The target is a DUF2383 domain-containing protein from Flavobacterium. Its binding site is a mostly helical surface that mixes charged and hydrophobic side chains and ends in a C-terminal loop.

Target sequence: MNIKKSVDVLNNLIASHKDRVIAYQNAKKGFNENDLVQLFNEFEKTSNLFNEDLIFELNKINGATKENTKNHNFIDKIWGNLKMNILIKDKEEILNRLEYSEFEILKVYKNSLTNNTDFIPKKLNQILQQQQILLTNQHDKIKDLGDSMIAKSSMSF

The binder is a nanobody (VHH), starting from: QVQLQESGGGSVQAGGSLTLSCAASGYTFSIIVMGWFRQAPGKENEGVAAILARDGRTTYADSVKGRFTISRDNAKDTVYLRMNSLKPEDTAIYYCASVVRFRREPTLSRYWGQGTQVTVSS

Computed backbone of the complex, before any changes:
Amino acid sequence: MNIKKSVDVLNNLIASHKDRVIAYQNAKKGFNENDLVQLFNEFEKTSNLFNEDLIFELNKINGATKENTKNHNFIDKIWGNLKMNILIKDKEEILNRLEYSEFEILKVYKNSLTNNTDFIPKKLNQILQQQQILLTNQHDKIKDLGDSMIAKSSMSF
Amino acid sequence: QVQLQESGGGSVQAGGSLTLSCAASGYTFSIIVMGWFRQAPGKENEGVAAILARDGRTTYADSVKGRFTISRDNAKDTVYLRMNSLKPEDTAIYYCASVVRFRREPTLSRYWGQGTQVTVSS
């Protein structure tokens, strides 16, 4: 195990999930559909539960959380309007930004699993693989919602 | 940037057939939906047909149902409009349109082609 790389992987993912929570908290302000608001609440809860697991693993290796330094400039750029509570009235645009951010978080998991397989503990690798499976499902749900809404608006003559 | 290039327009007698094509090209993008609009002289733009890239679902204007078929080439970013049983009222400039997503920026973009003329004579 490389402790430094394991700490970096864990802190990167923990910060990503903190940003994800804020993004879904803000995104649901643009929706009054009960089923969509409940879906966004589910995704928010997913990130909080995943962070509990990640923080537990970070503590097992005596790693410190970098709460005041976890700024993913690329992810902040994507989530910025949603995190800053800037009013986006177009539901298609909200769903597209959520899809884009879900895609980018999945890239972080892919890079962590591909580039660090030999450097992180086997248990952490298993946790990340399980989290990646569920996040892929949640990404596909957001993408389908967004594409379907665009289709309705673009295919109504 | 994405460019949409139409082709296949021309003149045909009533009852004839034409196939239009539209090719999308540019930097890395993914298509959400492609479709066709038309504008006859002195009239507003009218939607004709559209196809959803994800699952191939289609929609048609009532005026063309049963006569026109939209399809997509799975291997290329190209759509086709097969127009059968053409009528003089189908005479118009036909425009390809698309909604696309870029992975560089988290915004949707909409593009139009330059148009291709279809003329149906009596």

All structures and outcomes here are computed predictions rather than measurements. Numbering runs sequentially along each chain, not by an antibody scheme. Each candidate makes swaps in the current lead, the best binder so far.

## Candidate 1: position 107

Thr107 in CDR3 only grazes target Glu93, Asn96 and Arg97. What does glutamine in its place do?

Prediction: The candidate scores below the starting design. It has no reliable pose, and threonine's faint contacts do not explain why.

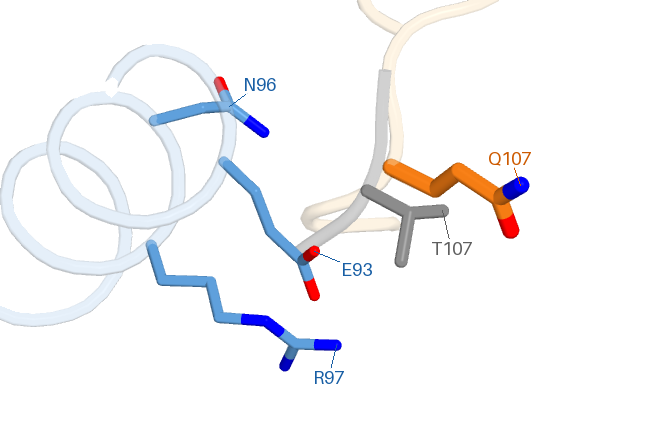
Glutamine in place of Thr107 near target Glu93, Asn96 and Arg97, with the old side chain gray, the new one orange and target residues blue. In every panel, a dashed line is a polar contact in that particular model; the text follows the consensus of the predictions, so the two can differ.

## Candidate 2: position 103

Arg103 in CDR3 forms a salt bridge with target Glu99 and rests against target Phe103. How does tyrosine fare in its place?

Prediction: It is predicted to diminish binding. The pose becomes uncertain, perhaps because this design depends on the charge pair.

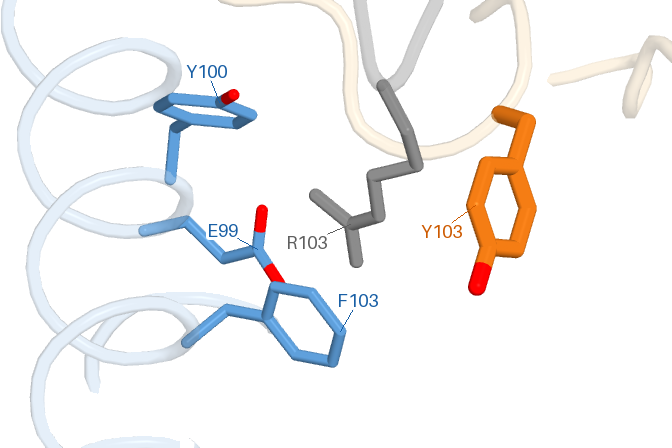
Tyrosine in place of Arg103, with target Glu99, Tyr100 and Phe103.

## Candidate 3: position 101

Arg101 in CDR3 pairs with target Glu99 and Asp147 and hydrogen-bonds to Asn96, close to the like-charged Lys143. What happens with serine instead?

Prediction: This is a poorer predicted binder, with no dependable pose. Serine is probably too short to span these partners, and it lacks the charge.

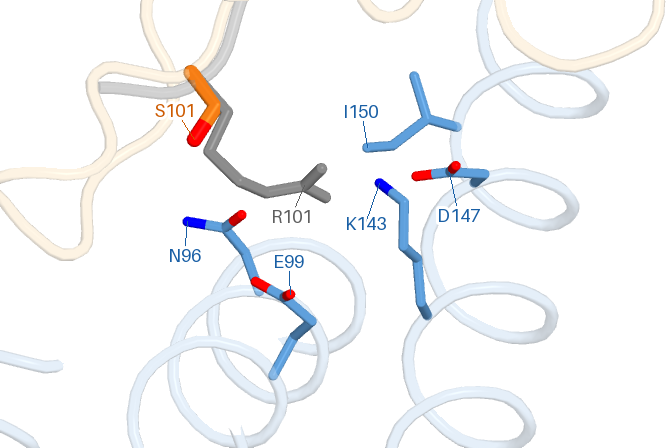
Serine in place of Arg101, with target Asn96, Glu99 and Asp147.

## Candidate 4: positions 59, 104 and 108

What about aspartate in place of Thr59, tyrosine in place of Arg104 and tryptophan in place of Leu108? Thr59 contacts target Met155 and Phe157, Arg104 brushes target Tyr100, and Leu108 meets target Glu92, Asn96 and Ile150.

Prediction: The trio comes out behind. No clear pose emerges, and no single swap can be blamed.

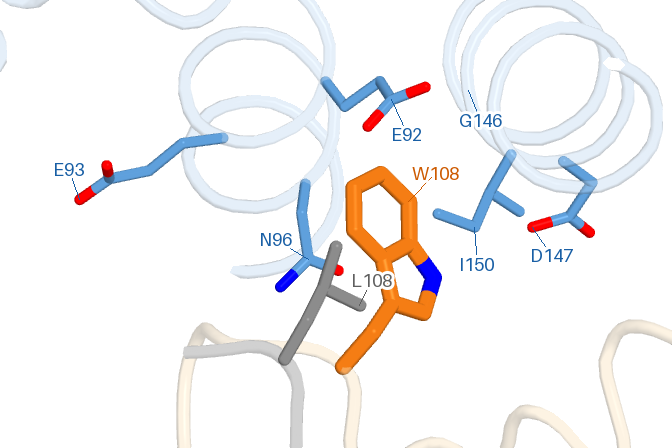
Tryptophan in place of Leu108, with target Glu92, Asn96 and Ile150.

## Candidate 5: position 106

Pro106 in CDR3 lies against target Ile78, Arg97 and Tyr100. How does glutamate do in its place?

Prediction: It scores below the current lead and cannot be placed confidently. A charged side chain may suit this partly hydrophobic patch poorly.

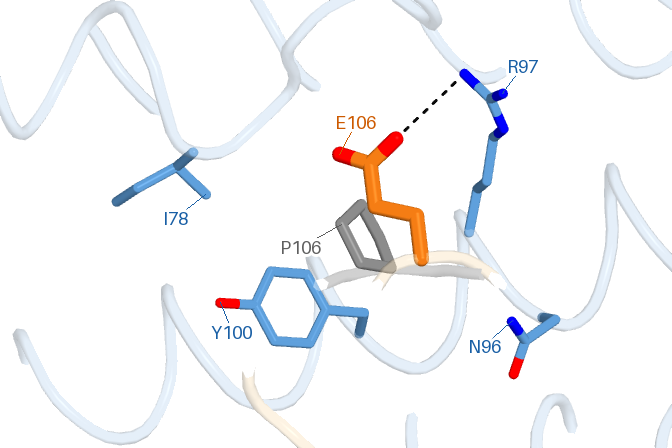
Glutamate in place of Pro106, with target Ile78, Arg97 and Tyr100.

## Candidate 6: positions 106, 108 and 110

What follows from glutamine in place of Pro106, tyrosine in place of Leu108 and asparagine in place of Arg110? The first two positions touch target residues including Tyr100 and Ile150, respectively, while Arg110 pairs with target Glu92.

Prediction: Together they are predicted to diminish binding. The pose is unresolved, and either altered packing or the lost charge could be responsible.

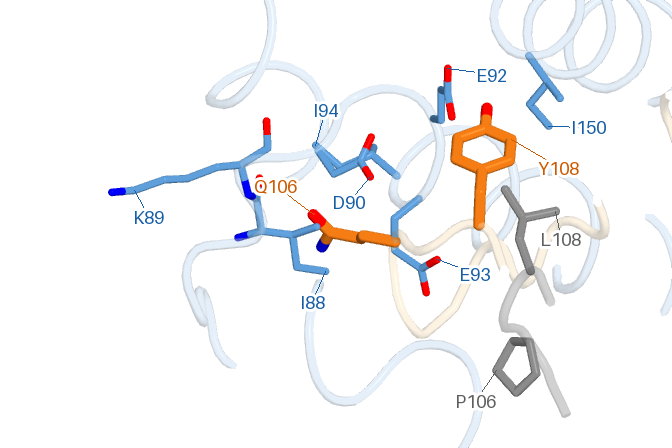
Glutamine in place of Pro106 and tyrosine in place of Leu108, overlaid on the earlier pose near target Glu92, Glu93 and Ile150.

## Candidate 7: positions 54, 58 and 104

How about lysine in place of Arg54, isoleucine in place of Thr58 and tryptophan in place of Arg104? Arg54 forms a salt bridge with target Asp144, while the others skim target Met155 and Tyr100, respectively.

Prediction: This is a poorer predicted binder. With combined swaps and no trustworthy pose, the cause stays open.

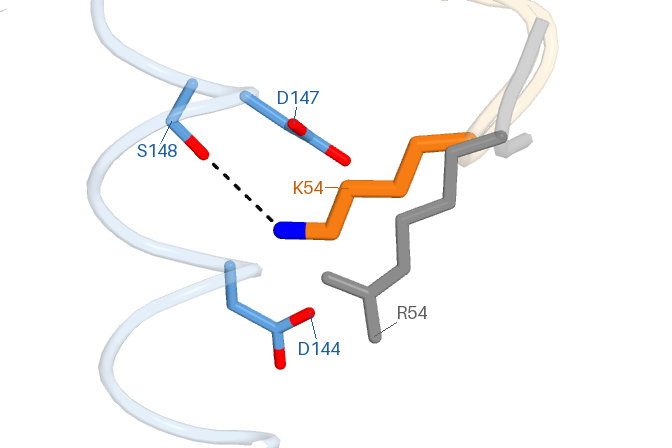
Lysine in place of Arg54, with target Asp144, Asp147 and Ser148.

## Candidate 8: position 50

Ala50 in CDR2 touches Met155 and Phe157 in the target's terminal loop. What does tryptophan in its place do?

Prediction: It is predicted to boost binding and is carried forward. Trp50 keeps both contacts, packs against target Ser154 and hydrogen-bonds to its backbone. Neighboring contacts shift, and the large ring plausibly fills space that alanine leaves empty.

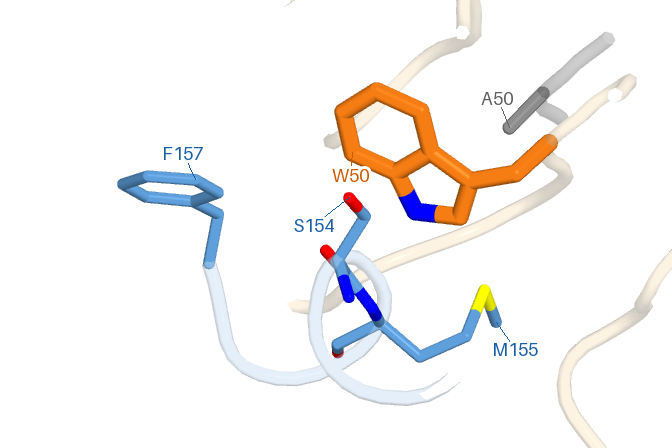
Tryptophan in place of Ala50, with target Ser154, Met155 and Phe157.

## Candidate 9: positions 32, 101 and 110

What comes of leucine in place of Ile32, glycine in place of Arg101 and leucine in place of Arg110? Ile32 contacts target Asp147 and Ile150, and between them the arginines pair with target Glu99, Asp147 and Glu92.

Prediction: The candidate scores far below the current lead, without a settled pose. Removing positive charges from an acidic site may contribute, but the effects cannot be separated.

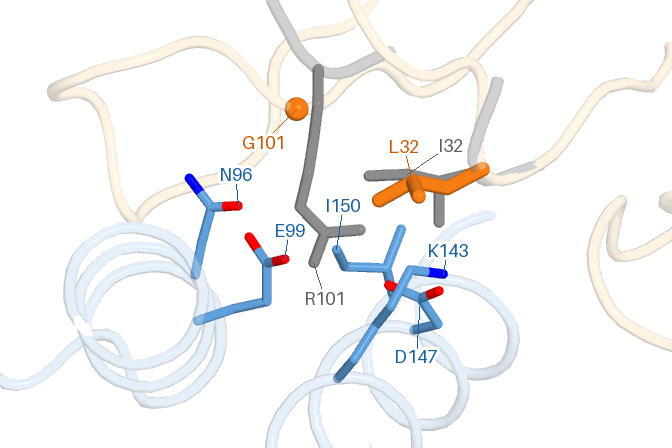
Glycine in place of Arg101 and leucine in place of Ile32, overlaid on the earlier pose near target Glu99, Asp147 and Ile150.

## Candidate 10: position 103

Binder Arg103 engages target Glu99 and Phe103, and its backbone now hydrogen-bonds to target Tyr100. How does isoleucine compare?

Prediction: It comes out behind. Ile103 merely brushes target Tyr100, suggesting that a short, branched side chain cannot reach arginine's partners.

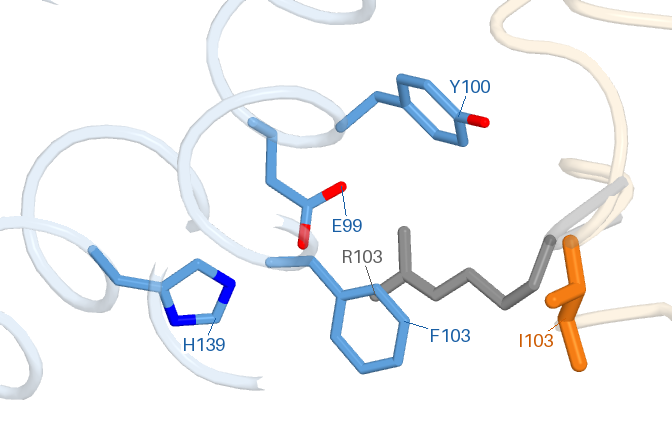
Isoleucine in place of Arg103, with target Glu99, Tyr100 and Phe103.

## Candidate 11: position 59

Thr59 in CDR2 now rests on target Met155 alone. What happens with asparagine in its place?

Prediction: This better predicted binder becomes the current lead. Asn59 contacts target Phe157, while binder Val33 and Phe37 pack against target Met155. Trp50 trades target Ser154 for Ala151. The gain may reflect a closer fit around the loop.

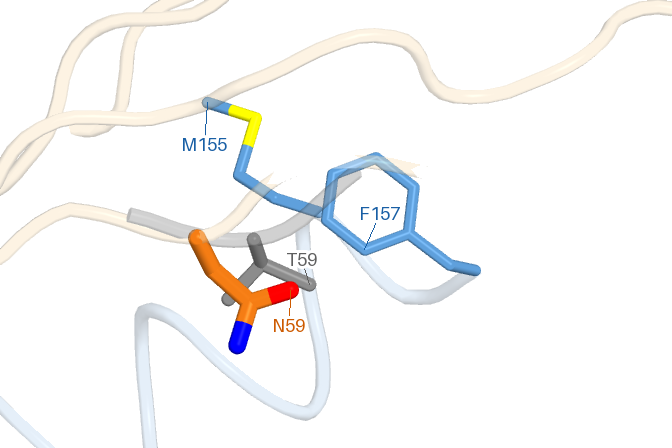
Asparagine in place of Thr59, with target Met155 and Phe157.

## Candidate 12: position 103

Arg103 still contacts target Glu99, Tyr100 and Phe103. How does tyrosine fare in its place, now alongside Trp50 and Asn59?

Prediction: It scores below the current lead. Tyr103 hardly reaches target Tyr100, and Pro106 loses contact with target Lys77. Apparently nothing compensates for the missing salt bridge.

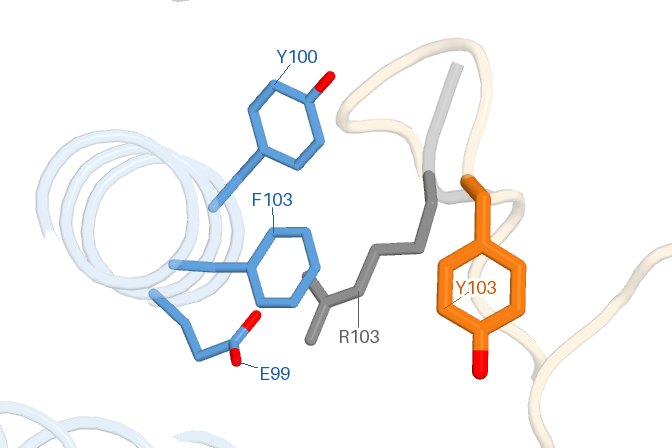
Tyrosine in place of Arg103, with target Glu99, Tyr100 and Phe103.

## Candidate 13: position 101

Arg101 links target Asn96, Glu99 and Asp147. What does lysine, with the same charge, do in its place?

Prediction: It is predicted to diminish binding sharply. Lys101 holds target Asn96 and Glu99 but misses Asp147. Binder Arg103 also loses its salt bridge, and Pro106 some packing. Arginine's longer reach and forked tip seem to matter beyond charge.

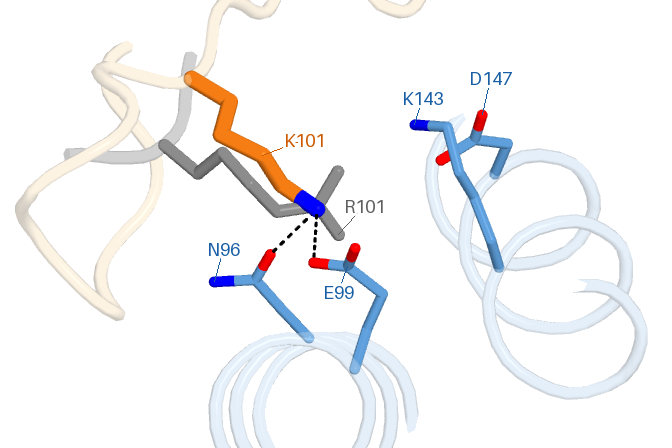
Lysine in place of Arg101, with target Asn96, Glu99 and Asp147.

## Candidate 14: position 32

Ile32 in CDR1 sits against target Asp147 and Ile150. How does its isomer leucine do as the only swap?

Prediction: It comes out far behind, with no reliable pose. The fit may depend on isoleucine's branching close to the backbone.

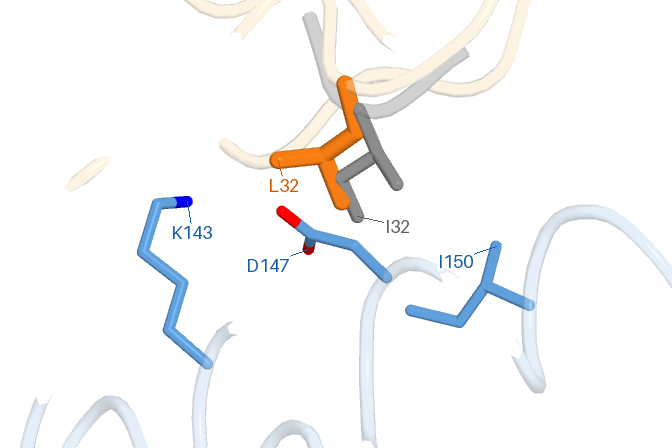
Leucine in place of Ile32, with target Lys143, Asp147 and Ile150.

## Candidate 15: positions 30, 103 and 106

What about glycine in place of Ser30 and tyrosines in place of Arg103 and Pro106? Ser30 has no steady partner, Arg103 engages target Glu99, Tyr100 and Phe103, and Pro106 touches target Lys77, Ile78, Arg97 and Tyr100.

Prediction: The candidate scores far above the current lead, and all three swaps are kept. Tyr106 packs against target Lys77, Ile78, Tyr100 and Glu104, hydrogen-bonding to the last. Tyr103 lies against target Glu99, Tyr100 and Phe103, hydrogen-bonding to the first. Gly30 makes no lasting contact, but neighboring Phe29 reaches target Phe103. Arg101 loses its salt bridge to target Glu99 and keeps the one to Asp147.

Since Tyr103 alone scores lower, its new fit probably depends on the accompanying swaps, though none can take sole credit.

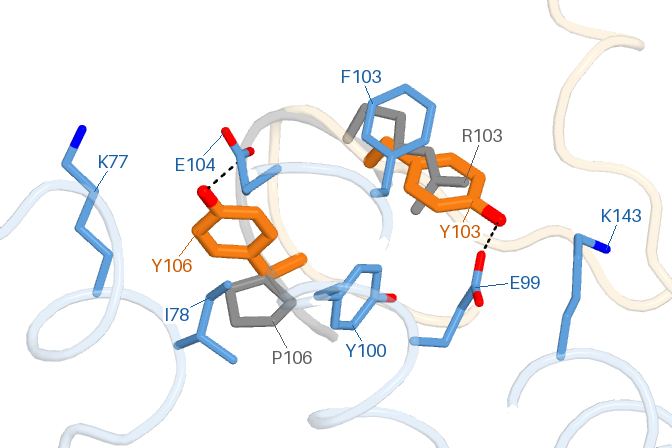
Tyrosines in place of Pro106 and Arg103, with target Ile78, Glu99, Tyr100, Phe103 and Glu104.

## Candidate 16: position 32

Ile32 still touches target Asp147 and Ile150. What follows from arginine in its place?

Prediction: This is a far poorer predicted binder. Arg32 forms salt bridges with target Glu99 and Asp147, but leaves Ile150 and approaches the positive Lys143. Binder Phe29 and Arg54 also lose contacts. Disrupted packing and repulsion likely outweigh the new charge pairs.

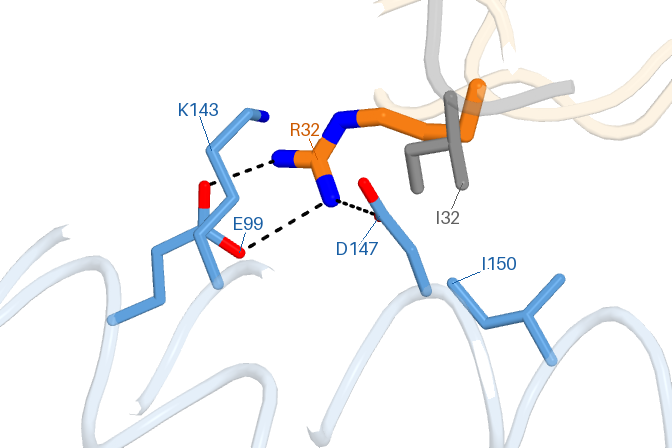
Arginine in place of Ile32, with target Glu99, Lys143, Asp147 and Ile150.

## Candidate 17: position 54

Arg54 in CDR2 now pairs with target Asp140, hydrogen-bonds to its backbone and touches target Asp144. How does threonine compare?

Prediction: It scores about level with the current lead and is not kept. Thr54 rests on target Lys143 instead, so the salt bridge appears dispensable.

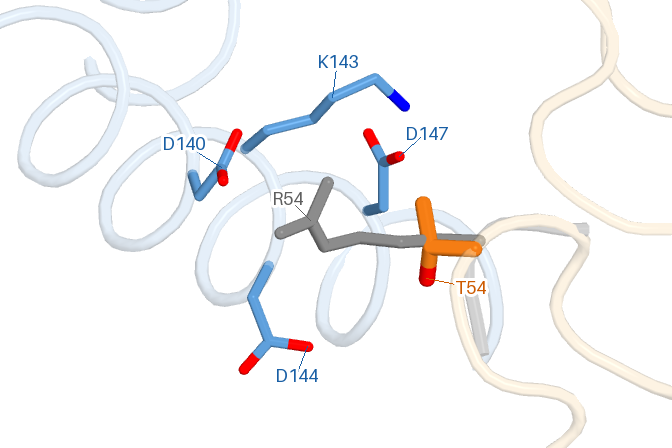
Threonine in place of Arg54, with target Asp140, Lys143 and Asp144.

## Candidate 18: position 103

Binder Tyr103 packs against target Glu99, Tyr100 and Phe103 and hydrogen-bonds to Glu99. What does phenylalanine in its place do?

Prediction: It comes out behind. The ring keeps its packing partners but loses the hydrogen bond, suggesting that the hydroxyl contributes, although contacts elsewhere also shift.

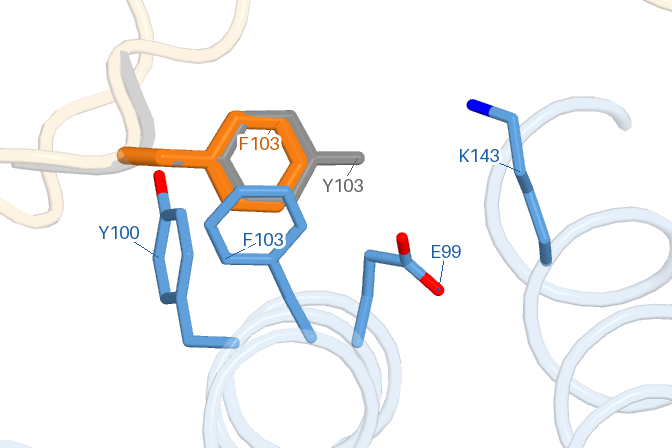
Phenylalanine in place of Tyr103, with target Glu99, Tyr100 and Phe103.

## What the predictions favor

The best design is candidate 15, a far better predicted binder than the start, with a confidently modelled interface. It carries Gly30, Trp50, Asn59, Tyr103 and Tyr106.

Final sequence: QVQLQESGGGSVQAGGSLTLSCAASGYTFGIIVMGWFRQAPGKENEGVAWILARDGRTNYADSVKGRFTISRDNAKDTVYLRMNSLKPEDTAIYYCASVVRFYREYTLSRYWGQGTQVTVSS

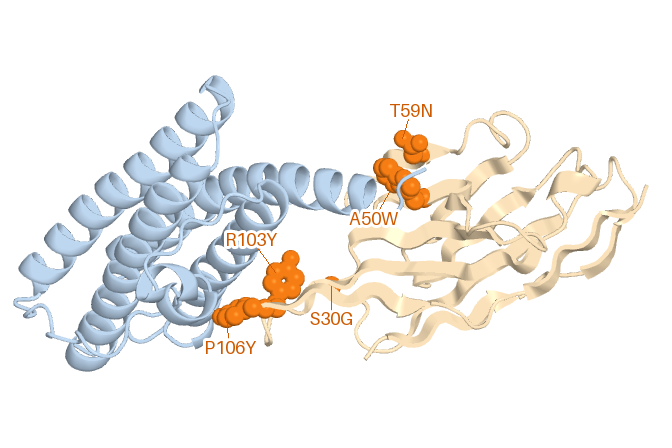
The final complex, with the target pale blue, the binder pale orange and side chains that differ from the start as orange spheres.

At the center of the site, the predictions favor arginine at binder position 101, reaching target Asn96 and Asp147, and isoleucine at 32, fitting against target Asp147 and Ile150. Near the target's terminal loop, they favor bulky tryptophan at 50 with asparagine at 59. Around target Tyr100, they favor tyrosines at 103 and 106, introduced together with Gly30, each combining ring packing with a hydrogen bond to a glutamate. Position 54 is more forgiving and accepts threonine.

The predictions argue against shortening Arg101, reshaping or charging Ile32, placing glutamate at 106 or glutamine at 107, and swapping Arg103 alone for tyrosine or isoleucine. Acidic as this site is, added salt bridges do not ensure better predicted binding: the side chain's shape must also fit.